A glutamate on the target, a DUF2267 domain-containing protein from the Asgard group, hydrogen-bonds to the binder's backbone just where a helix begins. Beside it lies a largely nonpolar helical surface, which the 63-residue minibinder covers mainly with its first and third helices.

Target sequence: MTTKITSLDSSVHTTVEWMRDIQKELGWDDEERTYAATKAALHGIRDRLPVTEAVQFSAHLPMVLKGVYFQSYQPDETPKKIRNRDEFLNYIKDNFDQGPLDPETILMALLKVYKQRTKSTGELKDIEAILPEDLRGLFTKVIKD

Starting binder: SKLSEEDMIELIKAFLKAREEGKSEEEIIEILKEKLKEFGLEIGKGFTKMIYDFLVIWVAANQ

Folding the sequences together gives this model.
Amino acid sequence: MTTKITSLDSSVHTTVEWMRDIQKELGWDDEERTYAATKAALHGIRDRLPVTEAVQFSAHLPMVLKGVYFQSYQPDETPKKIRNRDEFLNYIKDNFDQGPLDPETILMALLKVYKQRTKSTGELKDIEAILPEDLRGLFTKVIKD
Amino acid sequence: SKLSEEDMIELIKAFLKAREEGKSEEEIIEILKEKLKEFGLEIGKGFTKMIYDFLVIWVAANQ
């Protein structure tokens, strides 16, 4: 399916706005680190979810971020066997290769911007509903905020 | 300010030309960054790499 250039040009601008919001939420000066951390968190969410929910989460992402979200996606190997908060945060951290990372900080920043930009908690509530209790609290915090 | 459709076409053309010339990822990112600046979108190499990564995916999907 060929995408019109006009939808692509608006997606570039919109995605940069998302990234600047995330960077501001983190308080970081480093764009490359911000992008790498955001990608690690997006891939963590993608890989923890069954395919249907992973696709539904992506529906609200601007096209440029959606493309990055699906980069190297292997749905036949999802959902990853991640049963608790610490395993999930470690999965995000292990997919980040630019030194130390507090994975909860990037996850919270990403989810806050996702909520703000999409003006909806419906997808986050759907994700919360399918997660075990220890893991769902990360999403509950953003939904109630 | 906002990118126009013509700005985006020019960006994609610059990307494709640089790849055809065998330029490295770092060289292409710098070209894209300068083009985006010309169009009024001033970002560093880090967020330009995000756009580069997407263009790689997008071109592959449209071949």

That glutamate is E31. All structures and outcomes here are computed predictions, plausible but untested by experiment. Each step mutates the working design, the best binder so far.

## Step 1

Do F47N and I51W make the modelled binder stick better?

Prediction: No, they make binding far worse. In the binder's third helix, F47 rests against target M19, Q23, E31 and T34, and I51 against target V12. The variant cannot be placed reliably; losing the ring, crowding V12 or both could be responsible.

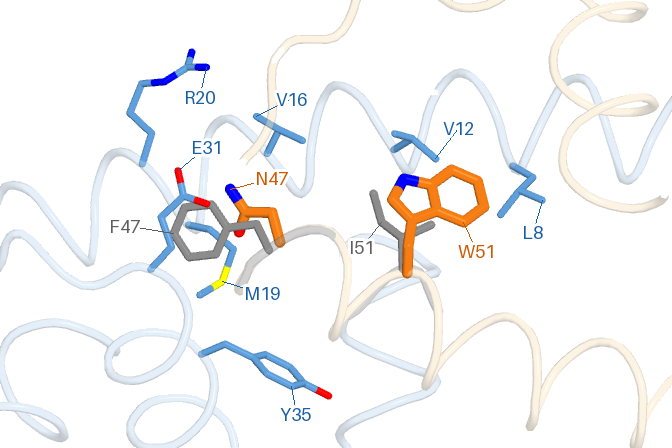
F47N and I51W near target V12, M19 and E31, with old side chains gray, new ones orange and target residues blue. Each close-up shows one of several predicted models, with close polar atoms joined by dashes; the text goes by what most predictions agree on, which may be fewer bonds.

## Step 2

If I introduce S4H and F47N, does predicted binding go down?

Prediction: Yes, it drops. Loop position 4 only grazes target D9 either way. N47 hydrogen-bonds to target E31 but gives up M19, Q23 and T34, suggesting that a small amide cannot replace a broad ring, even though binder E5 gains a hydrogen bond to target T6.

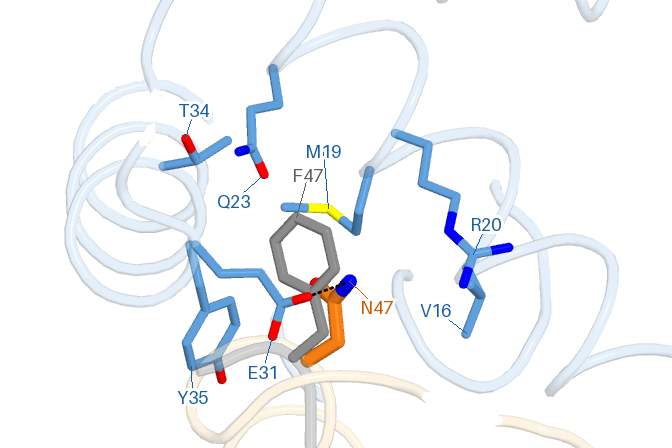
F47N among target M19, Q23, E31 and T34.

## Step 3

Is the computed effect of E34K with I57E on affinity enhancing, neutral or detrimental?

Prediction: Neutral, so neither is kept. Position 34, in the binder's second helix, has no lasting target contact with either charge. I57 lies against target Q71, which E57 only brushes, so that packing appears dispensable.

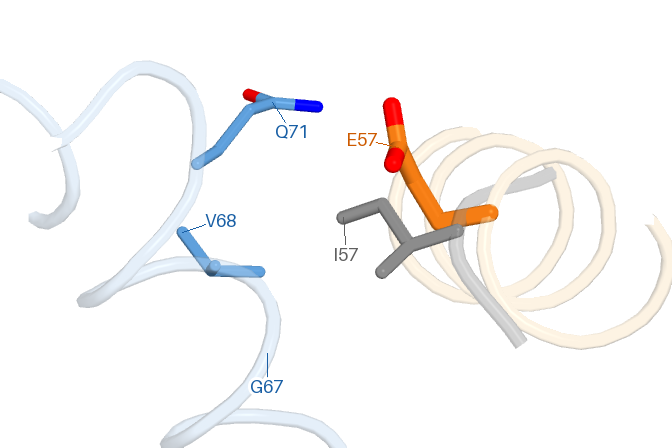
I57E beside target G67, V68 and Q71.

## Step 4

Would a variant with S4T and F47W be expected to lose its grip?

Prediction: No, its grip tightens, and it becomes the working design. T4, like serine, skims target D9. W47 keeps the phenylalanine's contacts, reaches target Y35 and adds a hydrogen bond to E31. The larger ring with its NH donor is the likelier cause, though it is not tested alone. Nearby, binder K45 gains target E32, while L41 leaves target V16 and E42 loses its backbone bond to target R20.

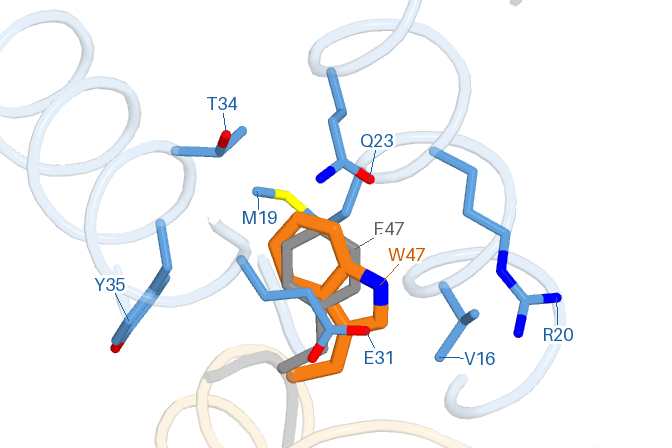
F47W among target M19, E31 and Y35.

## Step 5

Is predicted binding diminished with W47V and I57Y?

Prediction: Yes, greatly diminished. No dependable complex emerges. Valine is probably too short to span target M19 to Y35 as W47 does, and its side chain cannot hydrogen-bond. Tyrosine at 57, where isoleucine meets target Q71, may contribute.

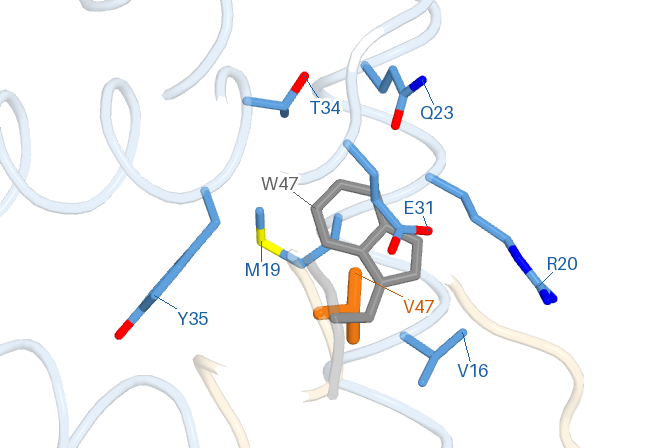
W47V near target M19, E31 and Y35.

## Step 6

What is the likely effect of M8F with M50A?

Prediction: Likely a large loss in binding. In the binder's first helix, F8 keeps target L8 and V12 and trades D9 for I5. In the third, A50 retains target Y35 but loses T15 and M19, plausibly leaving a nonpolar gap. New contacts elsewhere with target H13 and R20 do not compensate.

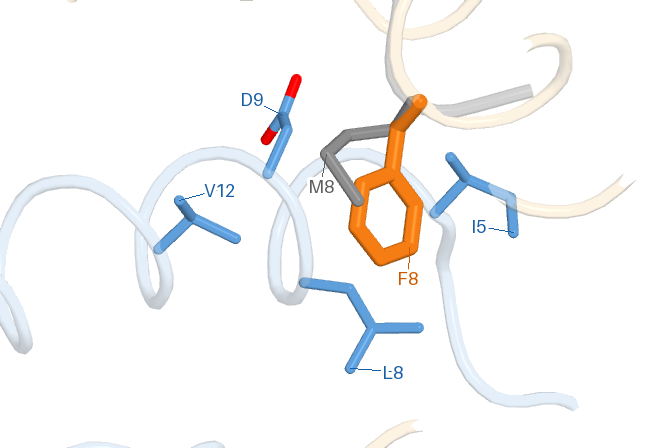
M8F beside target I5, L8, D9 and V12.

## Step 7

Do S1L and G46H improve predicted binding?

Prediction: No, they make it much worse. Binder S1 hardly meets target H13, whereas G46, at the start of the third helix, bonds to target E31 through its backbone. The variant's placement is uncertain, but a histidine could obstruct the close approach that glycine permits.

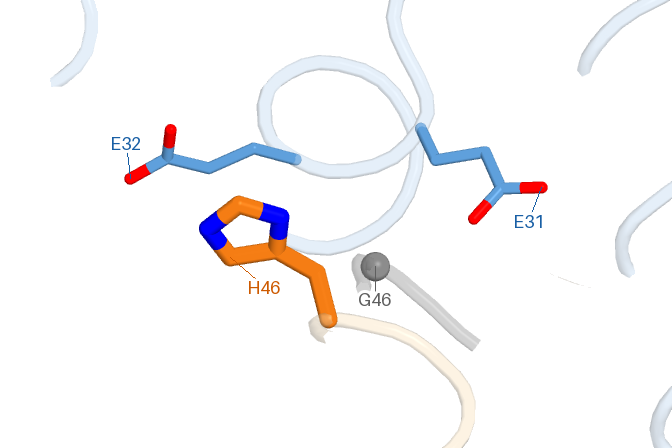
G46H near target E31 and E32.

## Step 8

If I introduce G46Y and K49E, does modelled binding fall?

Prediction: Yes, it drops sharply. Y46 touches and hydrogen-bonds to target E32, but binder positions 46 and 47 both lose their backbone bonds to target E31. E49 gives up the lysine's contact with target Y35, and binder K45 leaves E32. The start of the helix seems to be displaced.

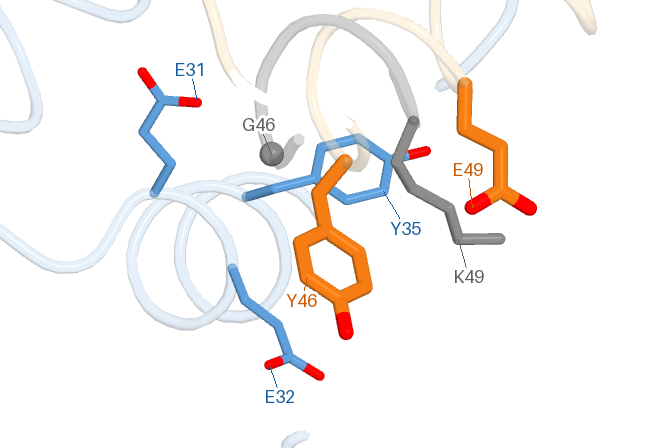
G46Y and K49E beside target E31, E32 and Y35.

## Step 9

Are G46L and K49H enhancing, neutral or detrimental for predicted affinity?

Prediction: Strongly detrimental. The original residues meet target E31 and Y35, respectively; the variant has no trustworthy bound arrangement. Histidine, tyrosine and leucine at 46 all accompany large losses, which suggests little room for bulk, although each comes with another mutation.

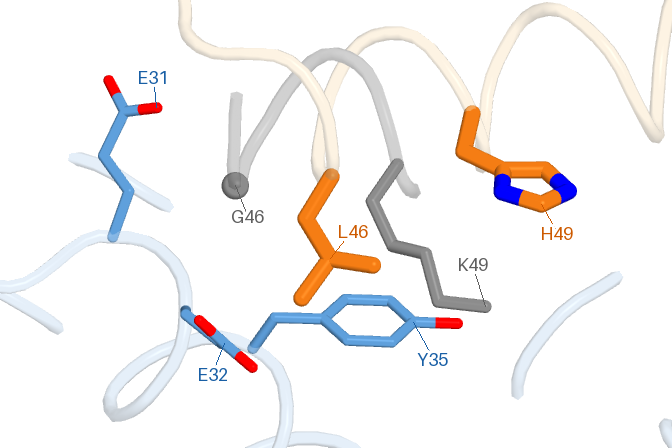
G46L and K49H beside target E31, E32 and Y35.

## Step 10

Would T4N and E5G loosen the binder's modelled grip?

Prediction: No, its grip stays about the same, and the working design stands. Position 4 still skims target D9. At the start of the first helix, G5 loses the glutamate's packing against target I5 and T6 but keeps the backbone bond to D9, so the side chain seems to add little.

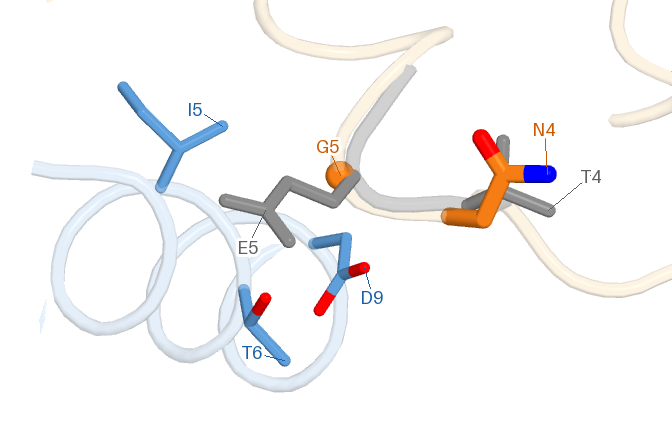
E5G and T4N near target I5, T6 and D9.

## Step 11

Is computed binding diminished by K2N with M50F?

Prediction: Yes, severely. Binder K2 only brushes target H13, while M50 nestles against target T15, M19 and Y35. A rigid ring may not fit where flexible methionine does, though there is no reliable structure to confirm this.

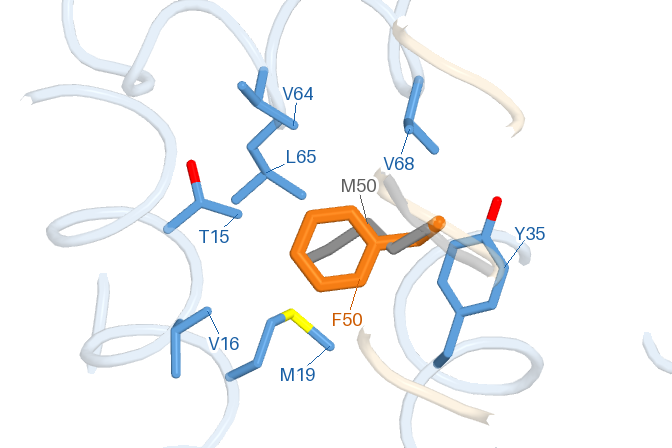
M50F among target T15, M19, Y35 and V68.

## Step 12

What are E5F and L41V likely to do?

Prediction: Likely a steep loss in binding. F5 keeps target I5 but loses T6 and the backbone bond to D9. At binder loop position 41, leucine grazes target V12 and H13, and valine only H13. Since G5 keeps the D9 bond and is tolerated, losing it may matter.

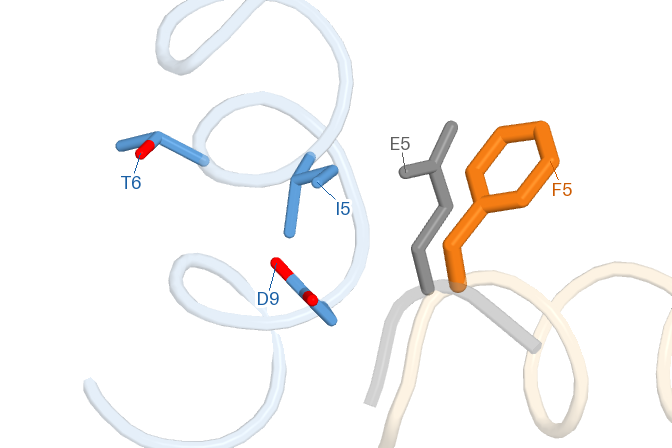
E5F beside target I5, T6 and D9.

## Step 13

Are I43Y and M50W expected to make the binder stick better?

Prediction: No, binding becomes far worse. Binder loop residue I43 lightly touches target V16, R20 and E31, and M50 sits against T15, M19 and Y35. As with M50F, no convincing complex forms, supporting the idea that aromatic rings overcrowd position 50. Y43 may share responsibility.

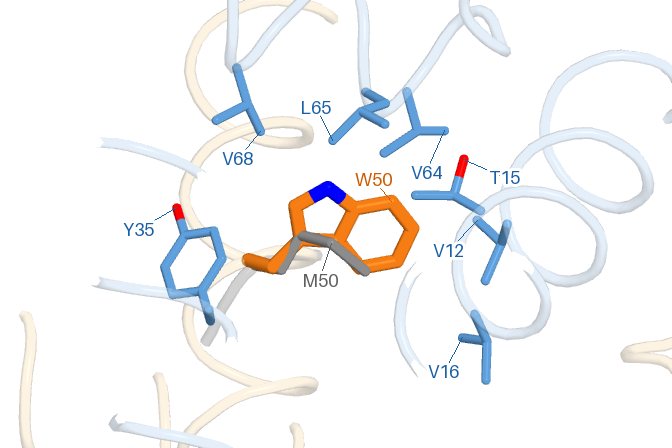
M50W near target T15, Y35 and V68.

## Step 14

If I introduce I9L and E42D, does predicted binding go down?

Prediction: No, it goes up, and both join the working design. In the first helix, L9 only grazes target I5, against which isoleucine packs. Loop position 42 keeps its negative charge and marginal touch on target R20. These contacts do not explain the gain.

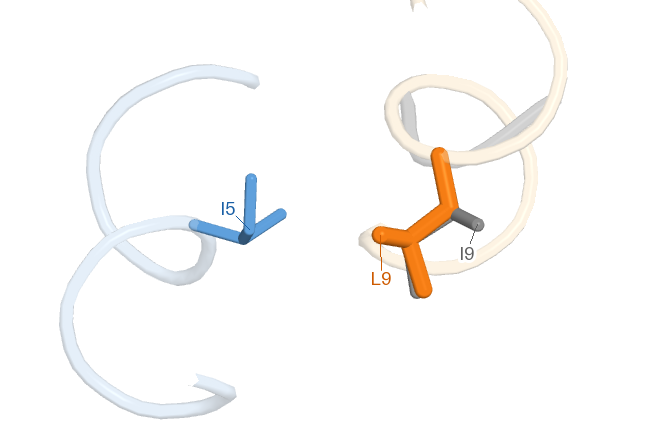
I9L beside target I5.

## Step 15

Is the modelled effect of T4L with E5H enhancing, neutral or detrimental?

Prediction: Detrimental. Position 4 remains at the fringe of target D9. H5 rests against target T2 and I5 but lacks the backbone bond to D9, echoing E5F. Binder K45 also loses target E32, so either loss could contribute.

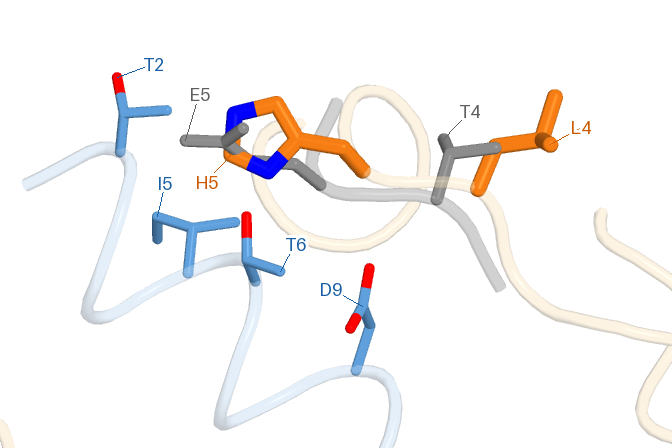
E5H and T4L near target T2, I5 and D9.

## Step 16

Would a variant with E26K and M50L be predicted to lose its grip?

Prediction: No, its grip is roughly unchanged, so the variant is set aside. Position 26, in the second helix, makes no stable target contact. L50 keeps target T15, M19 and Y35 and adds V68, while binder I43 gains target V16. Losing E5's backbone bond to target D9 may offset this extra packing.

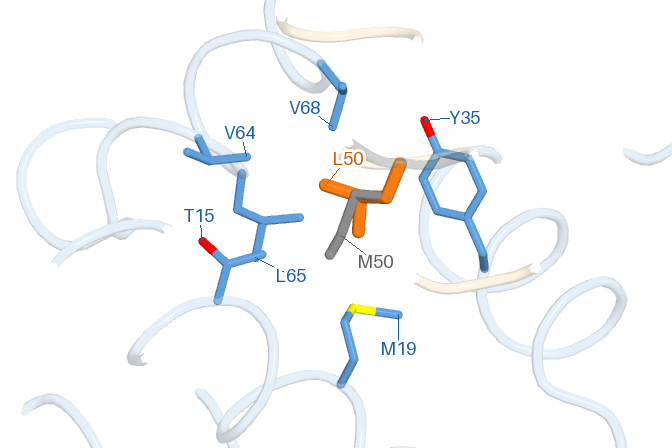
M50L among target T15, M19, Y35 and V68.

## Step 17

Is modelled binding diminished with S1N and W47V?

Prediction: Yes, heavily diminished. Binder S1 scarcely reaches target H13, whereas W47 covers target M19, Q23, E31, T34 and Y35. As in step 5, the variant cannot be positioned with confidence, which points to the shared loss of tryptophan.

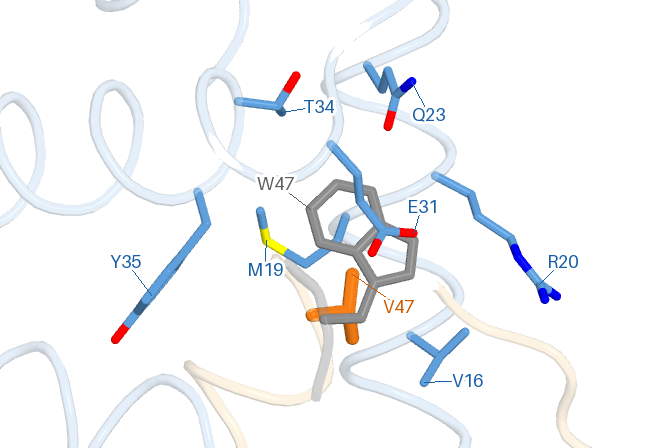
W47V among target M19, Q23, E31, T34 and Y35.

## Step 18

What is the likely effect of L16K with M50L?

Prediction: Likely a gain in binding, and both are carried forward. Position 16, in the binder's first helix, has no persistent target contact before or after. Branched, nonpolar L50 again adds target V68, and I43 again meets target V16. Unlike in step 16, the backbone bond to target D9 survives. That, or an indirect effect of K16, may explain the difference, so L50 cannot take sole credit.

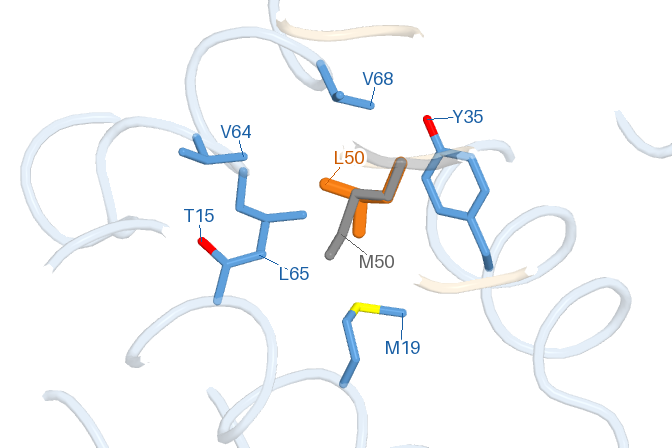
M50L near target M19, Y35 and V68.

## Step 19

Do L3I and E5I make the modelled binder stick better?

Prediction: No, they make binding worse. Binder loop residue L3 lies across target D9, V12 and H13; isoleucine, branching nearer the backbone, keeps only the packing and backbone bond with H13. Isoleucine at position 5 touches target T6 but loses the D9 bond, and binder I51 leaves target V12. Either mutation could be unsettling this end of the interface.

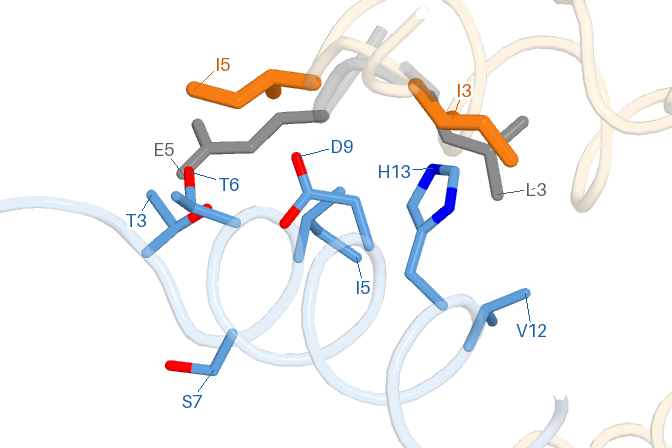
L3I and E5I beside target T6, D9, V12 and H13.

## What the target wants

The best design overall comes from step 18 and carries S4T, I9L, L16K, E42D, F47W and M50L. It is predicted to bind far better than the start, with a confidently modelled interface.

Final binder: SKLTEEDMLELIKAFKKAREEGKSEEEIIEILKEKLKEFGLDIGKGWTKLIYDFLVIWVAANQ

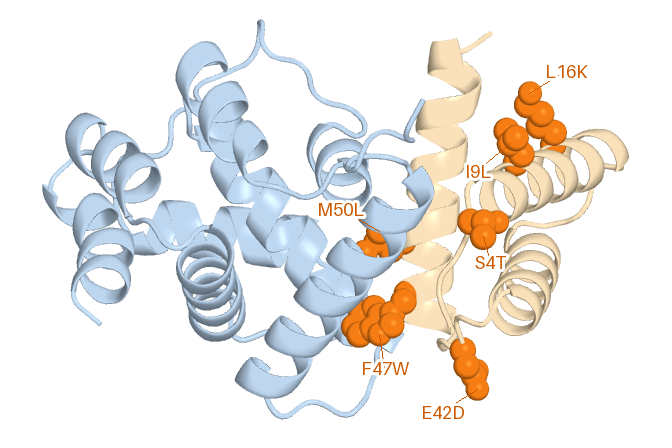
The final complex, with the target pale blue, the binder pale orange and side chains that differ from the start as orange spheres.

The predictions favor a third helix that begins close to target E31, held by backbone bonds from binder G44, G46 and W47. Position 46 does best as glycine. Position 47 favors a large aromatic, especially tryptophan, which both covers target M19 and Y35 and hydrogen-bonds to E31. Position 50 suits a medium nonpolar chain, leucine or methionine.

At the other end, they favor binder L3 and M8 against target V12, and a residue at position 5 that preserves the backbone bond to target D9, as glutamate and glycine can. Binder F54 covers target L8, M63, V64 and G67, and binder D53 hydrogen-bonds to target Y35 and forms a salt bridge with K39, though neither is tested by mutation.

The predictions argue against bulk at 46, small residues at 47, alanine or aromatics at 50, and rings or isoleucine at 5. Because the mutations come in pairs, these preferences are inferences, firmest where a pattern recurs with different partners.